# Side-chain replacements in a minibinder against Csm2

The starting design was a 64-residue minibinder that laid its third and fourth helices against a helical face of Csm2, a type III-A CRISPR-associated protein from Marinitoga. All structures and changes in binding described here came from computation, not experiment.

Target sequence: MSIDNVVNRIKNLKTFEDYDTEQMIKDAEIIAETAHKNGAKTNQIRKIHTHITKIYSAVSSRNLEDNIIPQDIKDEILFIKPLIAYNTVRNSNLSDLKRVLDPSIDKIKSIKSFEKFKKFYDSIVAYFKFYEENNKVNYKGGKR

Starting binder sequence: MSDADDFADEAGFERVINALFRDISPAERDVLRRAARELRRDHGGSLSTSSRRRFIRFLRFALA

The predicted pose of the binder on its target:
Amino acid sequence: MSIDNVVNRIKNLKTFEDYDTEQMIKDAEIIAETAHKNGAKTNQIRKIHTHITKIYSAVSSRNLEDNIIPQDIKDEILFIKPLIAYNTVRNSNLSDLKRVLDPSIDKIKSIKSFEKFKKFYDSIVAYFKFYEENNKVNYKGGKR
Amino acid sequence: MSDADDFADEAGFERVINALFRDISPAERDVLRRAARELRRDHGGSLSTSSRRRFIRFLRFALA
Repeated sequence: MSIDNVVNRIKNLKTFEDYDTEQMIKDAEIIAETAHKNGAKTNQIRKIHTHITKIYSAVSSRNLEDNIIPQDIKDEILFIKPLIAYNTVRNSNLSDLKRVLDPSIDKIKSIKSFEKFKKFYDSIVAYFKFYEENNKVNYKGGKR
Repeated sequence: MSDADDFADEAGFERVINALFRDISPAERDVLRRAARELRRDHGGSLSTSSRRRFIRFLRFALA
């Protein structure tokens, strides 16, 4: 239910830049908790993050002032979808993350929207690490 | 492998993809082949050498 609400919110965006920051951070926690409860592994989350971070570094190094995504960056953003799909076929424990990220990628239409998407994924990673540490300390809420 | 010859046409590109797909499942292969088709469509049906290299580099990362 909670993931359905996040997916619907993202699908209703015109561009990812329009995602309300406070709500985006709340949604990132829901996604991370769900992925952790579903058994997602740190290396799966990190591999996607590594790719996104490489794109961000390339964008930052170019000083793209007109907010237009060059074709090589468009390719790399497009590659996020098959990266998620490939990892979800191997381990269905990422299916809810894929449900969220696929429509998110569709809303990346400019450098600014990509930069907000990067913050969204950074927040997911941060909360996932938080839930990993709480699980080591007797987190028994399990199914959420 | 010689990347220059393998990126010259679609047959060379497919040989590189097939070499990378050793022990992956048909479902994994289908996902990655769909990604290659989508990339070609985004470029108007044909890929530059640089776009083919980017996709191969991505596949090596994804399959690692």

Binder helix 3 ran along the target from Y86 and R90, past P82 and F79, to Q71. Helix 4 set phenylalanines against target F79, P82 and L83, and the binder's C-terminal backbone hydrogen-bonded to target K47. Each design was made from, and compared with, the best one so far, called the parent.

## I24M, H43L and F61L

Binder I24 grazed target Y86, and H43 rested against target Q71. Binder F61 contacted target K47, T50, H51 and L83, with a backbone hydrogen bond to K47. After I24M, H43L and F61L, the binder showed a large predicted loss in affinity. No reliable pose emerged. Losing the broad ring at 61 was a plausible cause, though not separable from the others.

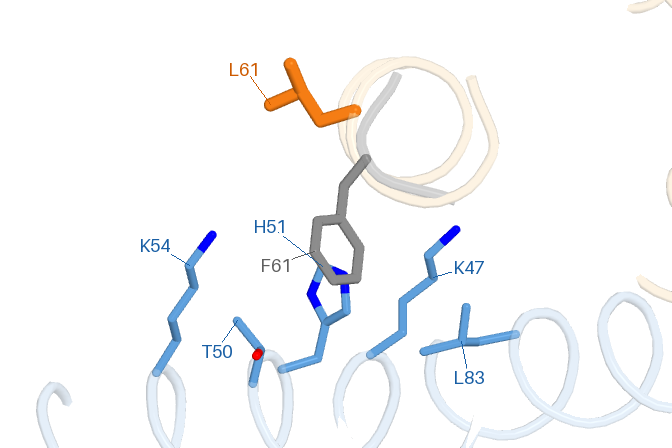
F61L beside target K47, T50, H51 and L83, with the old side chain gray, the new one orange and target residues blue. Each close-up shows one of several predicted models, with close polar atoms joined by dashes; a bond that most other predictions lack is treated as absent in the text.

## F58H

Binder F58 lay against target F79, P82 and L83. With F58H present, the modelled hold on the target loosened sharply, and the binder could not be placed with confidence. Histidine's smaller, polar ring probably suited this nonpolar patch poorly.

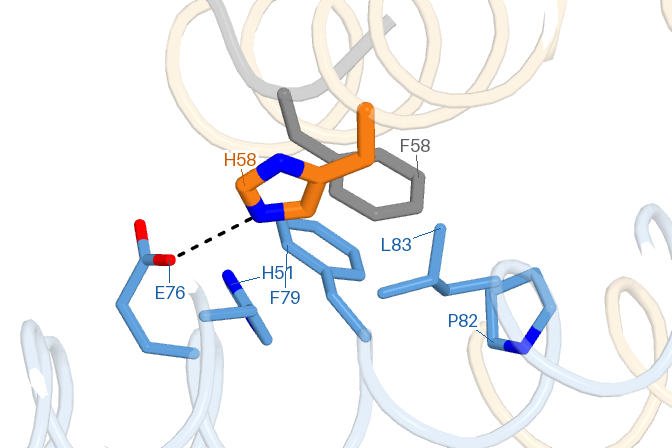
F58H with target F79, P82 and L83.

## L39I

Binder L39 touched target D75 and F79. The predicted effect of L39I was reduced engagement relative to the parent. Isoleucine kept F79 but lost D75, while binder F58 picked up target H51. Branching nearer the backbone may have spoiled the fit.

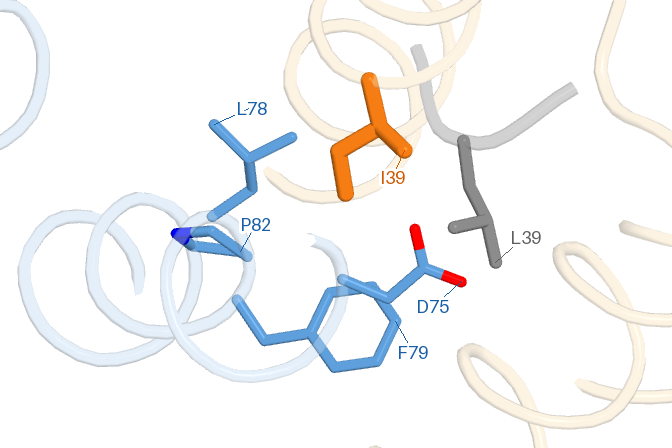
L39I with target D75, L78 and F79.

## E28D, L39F and F55Y

Binder E28 lay against target Y86 and formed a salt bridge with R90. Binder L39 met target D75 and F79, and F55 also met F79. Together, E28D, L39F and F55Y greatly weakened the predicted interaction, leaving no dependable pose. A shorter acid, or added bulk and a hydroxyl around F79, could have been responsible.

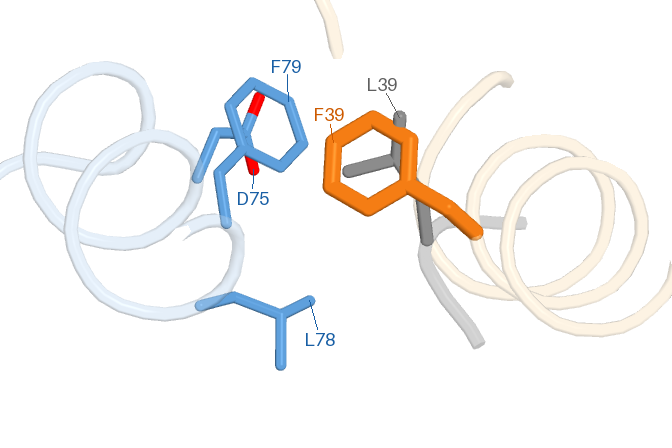
L39F near target D75, L78 and F79, with the variant laid onto the parent's pose.

## S51Y

Binder S51 hydrogen-bonded to target D75. After S51Y, computed affinity fell far below the parent's, and the binder's position became uncertain. Tyrosine retained a hydroxyl, but on a ring probably too large for the space.

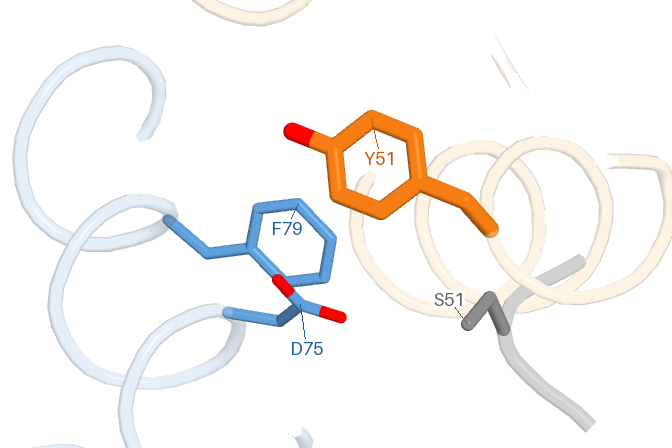
S51Y with target D75 and F79.

## D42L

Binder D42 hydrogen-bonded to target Q71 and sat close to the like charge of target D75. With D42L in place, the predicted hold tightened greatly, and this design became the parent. Leucine settled against target L78. Removing the repulsion between acids and adding nonpolar contact apparently outweighed the lost hydrogen bond.

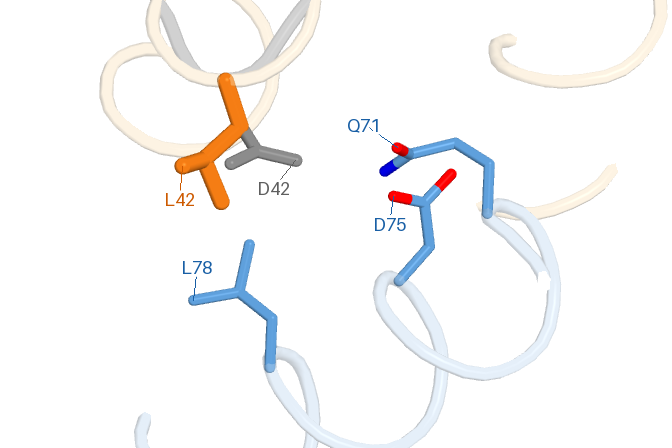
D42L with target Q71, D75 and L78.

## A27V, A35I and E38Q

Binder A27 brushed target V89, A35 sat against target P82, and E38 leaned on target L78. The combined effect of A27V, A35I and E38Q was a steep drop in predicted engagement, with no trustworthy pose. Branched side chains in place of the alanines may have crowded the interface, although no replacement was tested alone.

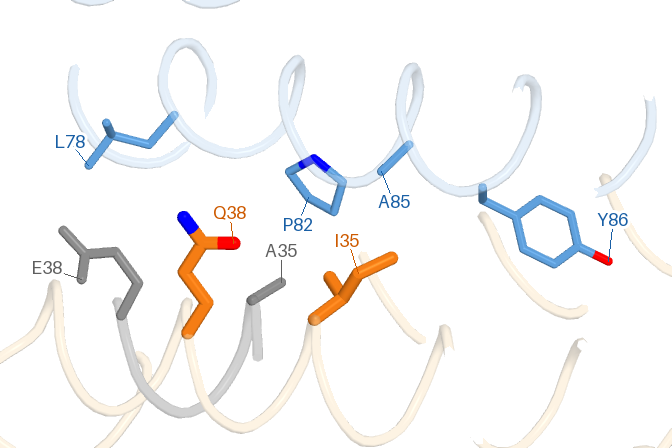
A35I and E38Q with target L78, P82, A85 and Y86.

## S46N

Binder S46, in the loop between helices 3 and 4, had no lasting contact with the target. S46N weakened the modelled interaction severely. Asparagine made no lasting contact either, so the contacts did not explain the loss.

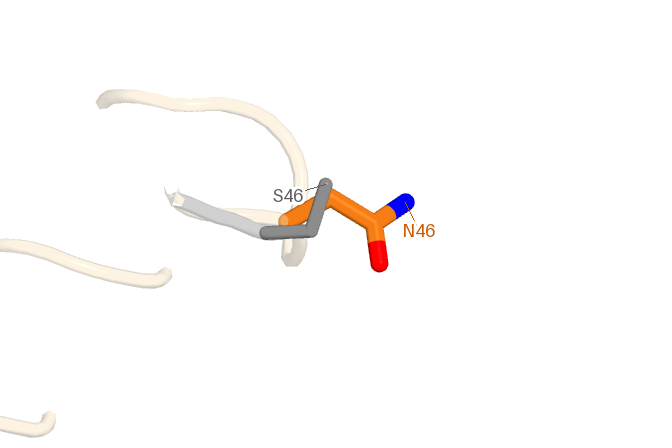
S46N, with no target residue close enough to be drawn.

## A27Y, H43Y and L63W

Binder A27 skimmed target V89, and L63 rested on target Y86. In this parent, binder H43 touched target Q71 and hydrogen-bonded to D75. After A27Y, H43Y and L63W, the binder showed a large predicted loss in affinity and no well-defined pose. The larger rings may not have fitted, but their individual effects were unresolved.

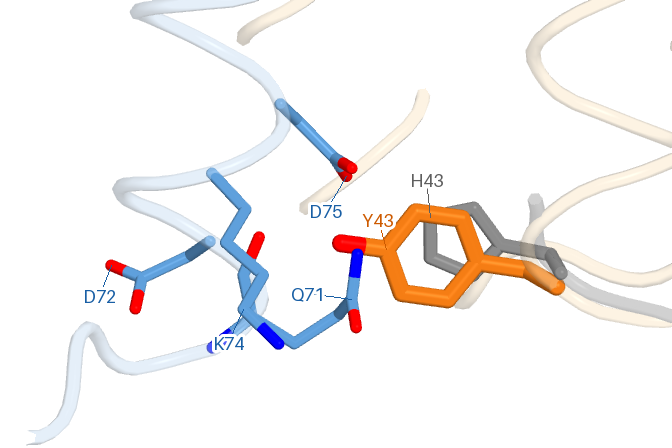
H43Y near target Q71, D72, K74 and D75, with the variant laid onto the parent's pose.

## A64S

The binder's terminal A64 hydrogen-bonded to target K47 through its backbone. With A64S, the predicted hold stayed about the same, and alanine was retained. Serine preserved the bond, as might be expected of a small change to a side chain that took no part in it.

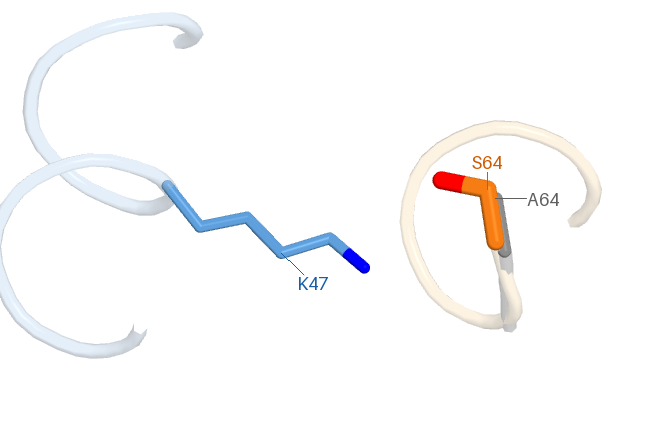
A64S with target K47.

## L32F, E38A and L63I

Binder L32 and L63 both lay against target Y86, and E38 against target L78. The predicted effect of L32F, E38A and L63I was improved engagement, and all three were carried into the new parent. F32 spanned target P82 and Y86, A38 still touched L78, and I63 only grazed Y86. Binder L42 gained contact with target K74. The broader ring at 32 or the removal of a charge beside L78 may have helped, but this design could not apportion credit.

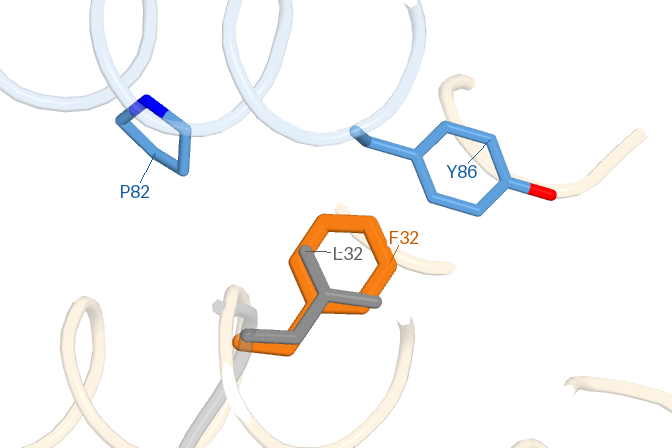
L32F with target P82 and Y86.

## A62D

The backbone of binder A62 hydrogen-bonded to target K47. A62D greatly weakened the computed interaction, and no convincing pose remained. Despite the nearby lysine, a carboxylate was perhaps costly to bury so near target L83.

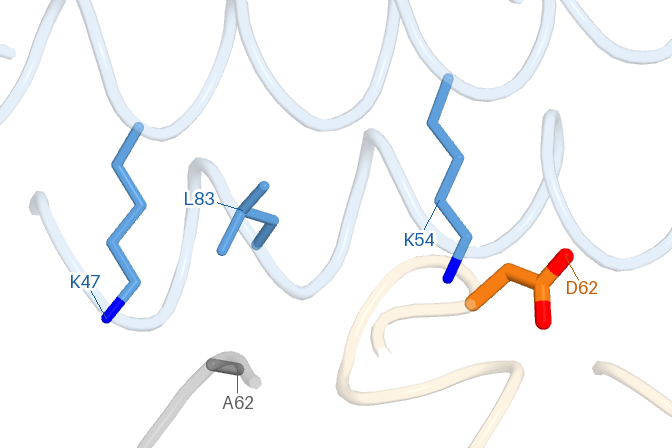
A62D near target K47, K54 and L83, with the variant laid onto the parent's pose.

## F58A

Binder F58 still covered target F79, P82 and L83. After F58A, predicted affinity dropped far below the parent's. Alanine reached only F79. Binder A62 and I63 moved against target L83 and Y86, respectively, while binder E28 lost target R90, V31 lost Y86 and F32 lost P82. Together with F58H, this suggested that a large nonpolar ring here seated the wider interface.

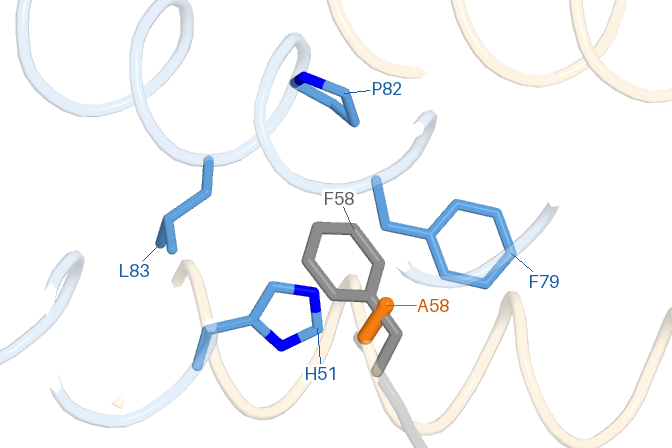
F58A with target F79, P82 and L83.

## E14L

Binder E14, on helix 2, made no persistent target contact. With E14L present, the modelled hold was essentially unchanged, and the parent stood. Leucine also stayed off the target, which probably explained the tolerance. Contact with target L78 merely passed from binder L39 to L42.

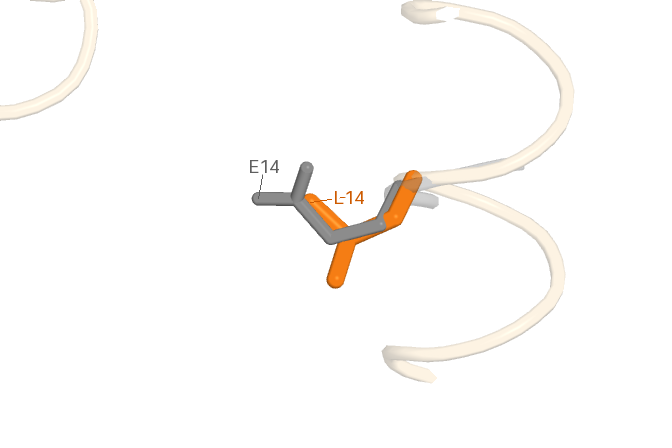
E14L, with no target residue within drawing range.

## F32M

Binder F32 bridged target P82 and Y86. The effect of F32M was lower predicted engagement than the parent's. Methionine kept Y86 but lost P82, although binder I63 gained firmer contact with Y86. A flexible chain seemed a poorer fit than the flat ring.

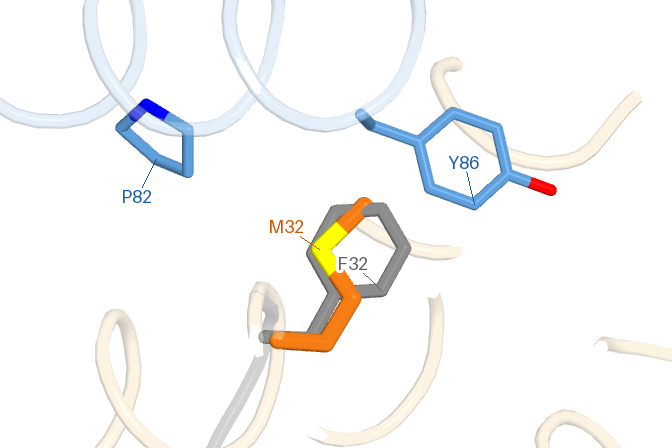
F32M with target P82 and Y86.

## F32L, F61G and A64V

Binder F32 met target P82 and Y86, and F61 met target K47, T50, H51 and L83. The backbones of F61 and A64 both bonded to K47. Together, F32L, F61G and A64V weakened the predicted interaction drastically. L32 held only Y86, which I63 also engaged, and neither G61 nor V64 kept a stable target contact. Release of the C-terminal end was a likely contributor, though no single replacement could be blamed.

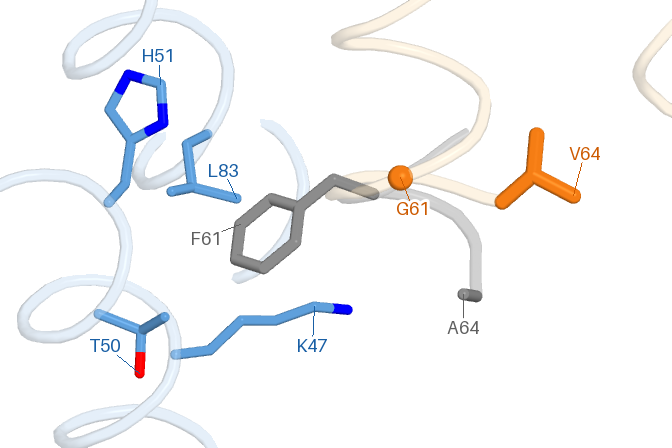
F61G and A64V with target K47, T50, H51 and L83.

## F32Y

The ring of binder F32 lay across target P82 and Y86. After F32Y, the binder showed a large loss in computed affinity. Tyrosine kept both contacts, and binder R54 gained target F79, so the contacts did not account for the result. The hydroxyl may have been buried without a partner.

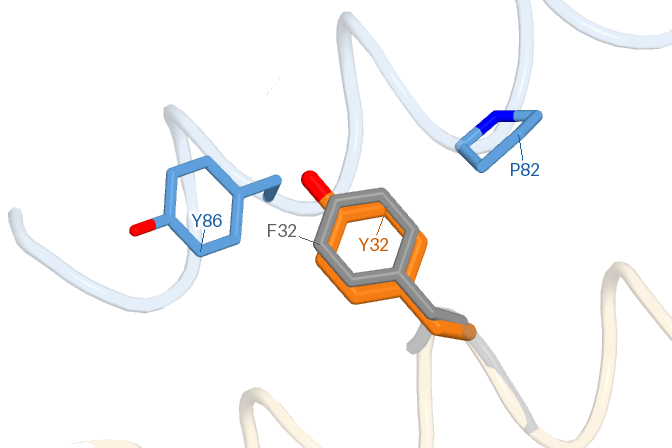
F32Y with target P82 and Y86.

## E28M, F55L and F58M

Binder E28 lay along target Y86, V89 and R90. Binder F55 touched target F79, and F58 touched F79, P82 and L83. With E28M, F55L and F58M present, the predicted hold loosened greatly, and the pose could not be established. Stripping both rings from around F79 was a plausible cause, consistent with the other replacements at 58 but not isolated here.

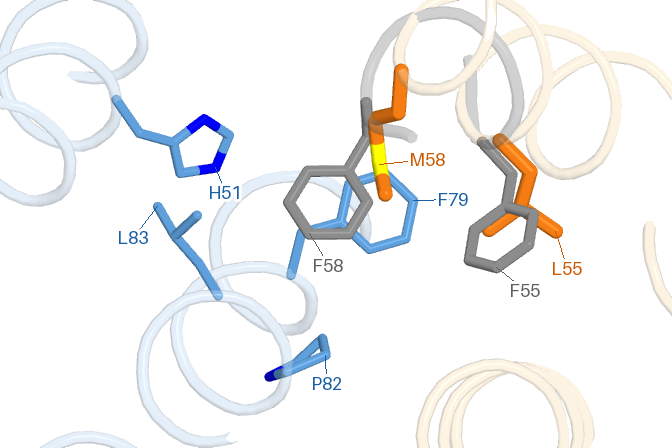
F58M and F55L near target F79, P82 and L83, with the variant laid onto the parent's pose.

## The resulting design and what the predictions favor

The best design combined D42L with L32F, E38A and L63I. Its predicted binding was far better than the starting design's, and its interface was modelled with confidence.

Final binder sequence: MSDADDFADEAGFERVINALFRDISPAERDVFRRAARALRRLHGGSLSTSSRRRFIRFLRFAIA

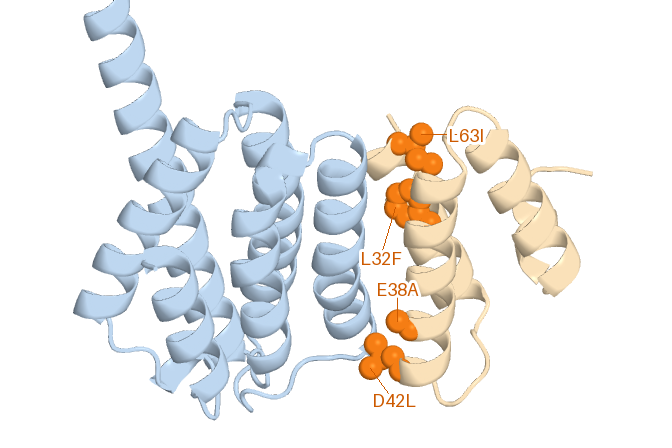
The whole final complex, with the target pale blue, the binder pale orange and side chains that differ from the start as orange spheres.

The predictions favored close nonpolar coverage of target L78, F79, P82, L83 and Y86. Single replacements supported phenylalanine at binder 58 over histidine or alanine, phenylalanine at 32 over methionine or tyrosine, and leucine at 39 over isoleucine. Binder V31, A35, F55 and F61 extended this surface, although V31 was never varied and the others changed only in groups.

Near target D75, the predictions favored leucine over an acid at binder 42, while binder H43 and R54 supplied a hydrogen bond and a salt bridge. At the other edge, the best design retained backbone bonds from binder 61, 62 and 64 to target K47, and serine was tolerated at 64. The changes to avoid, by these predictions, were a bulky ring at 51, an acid at 62, asparagine at loop position 46, and polar or smaller substitutes for the phenylalanines facing target P82.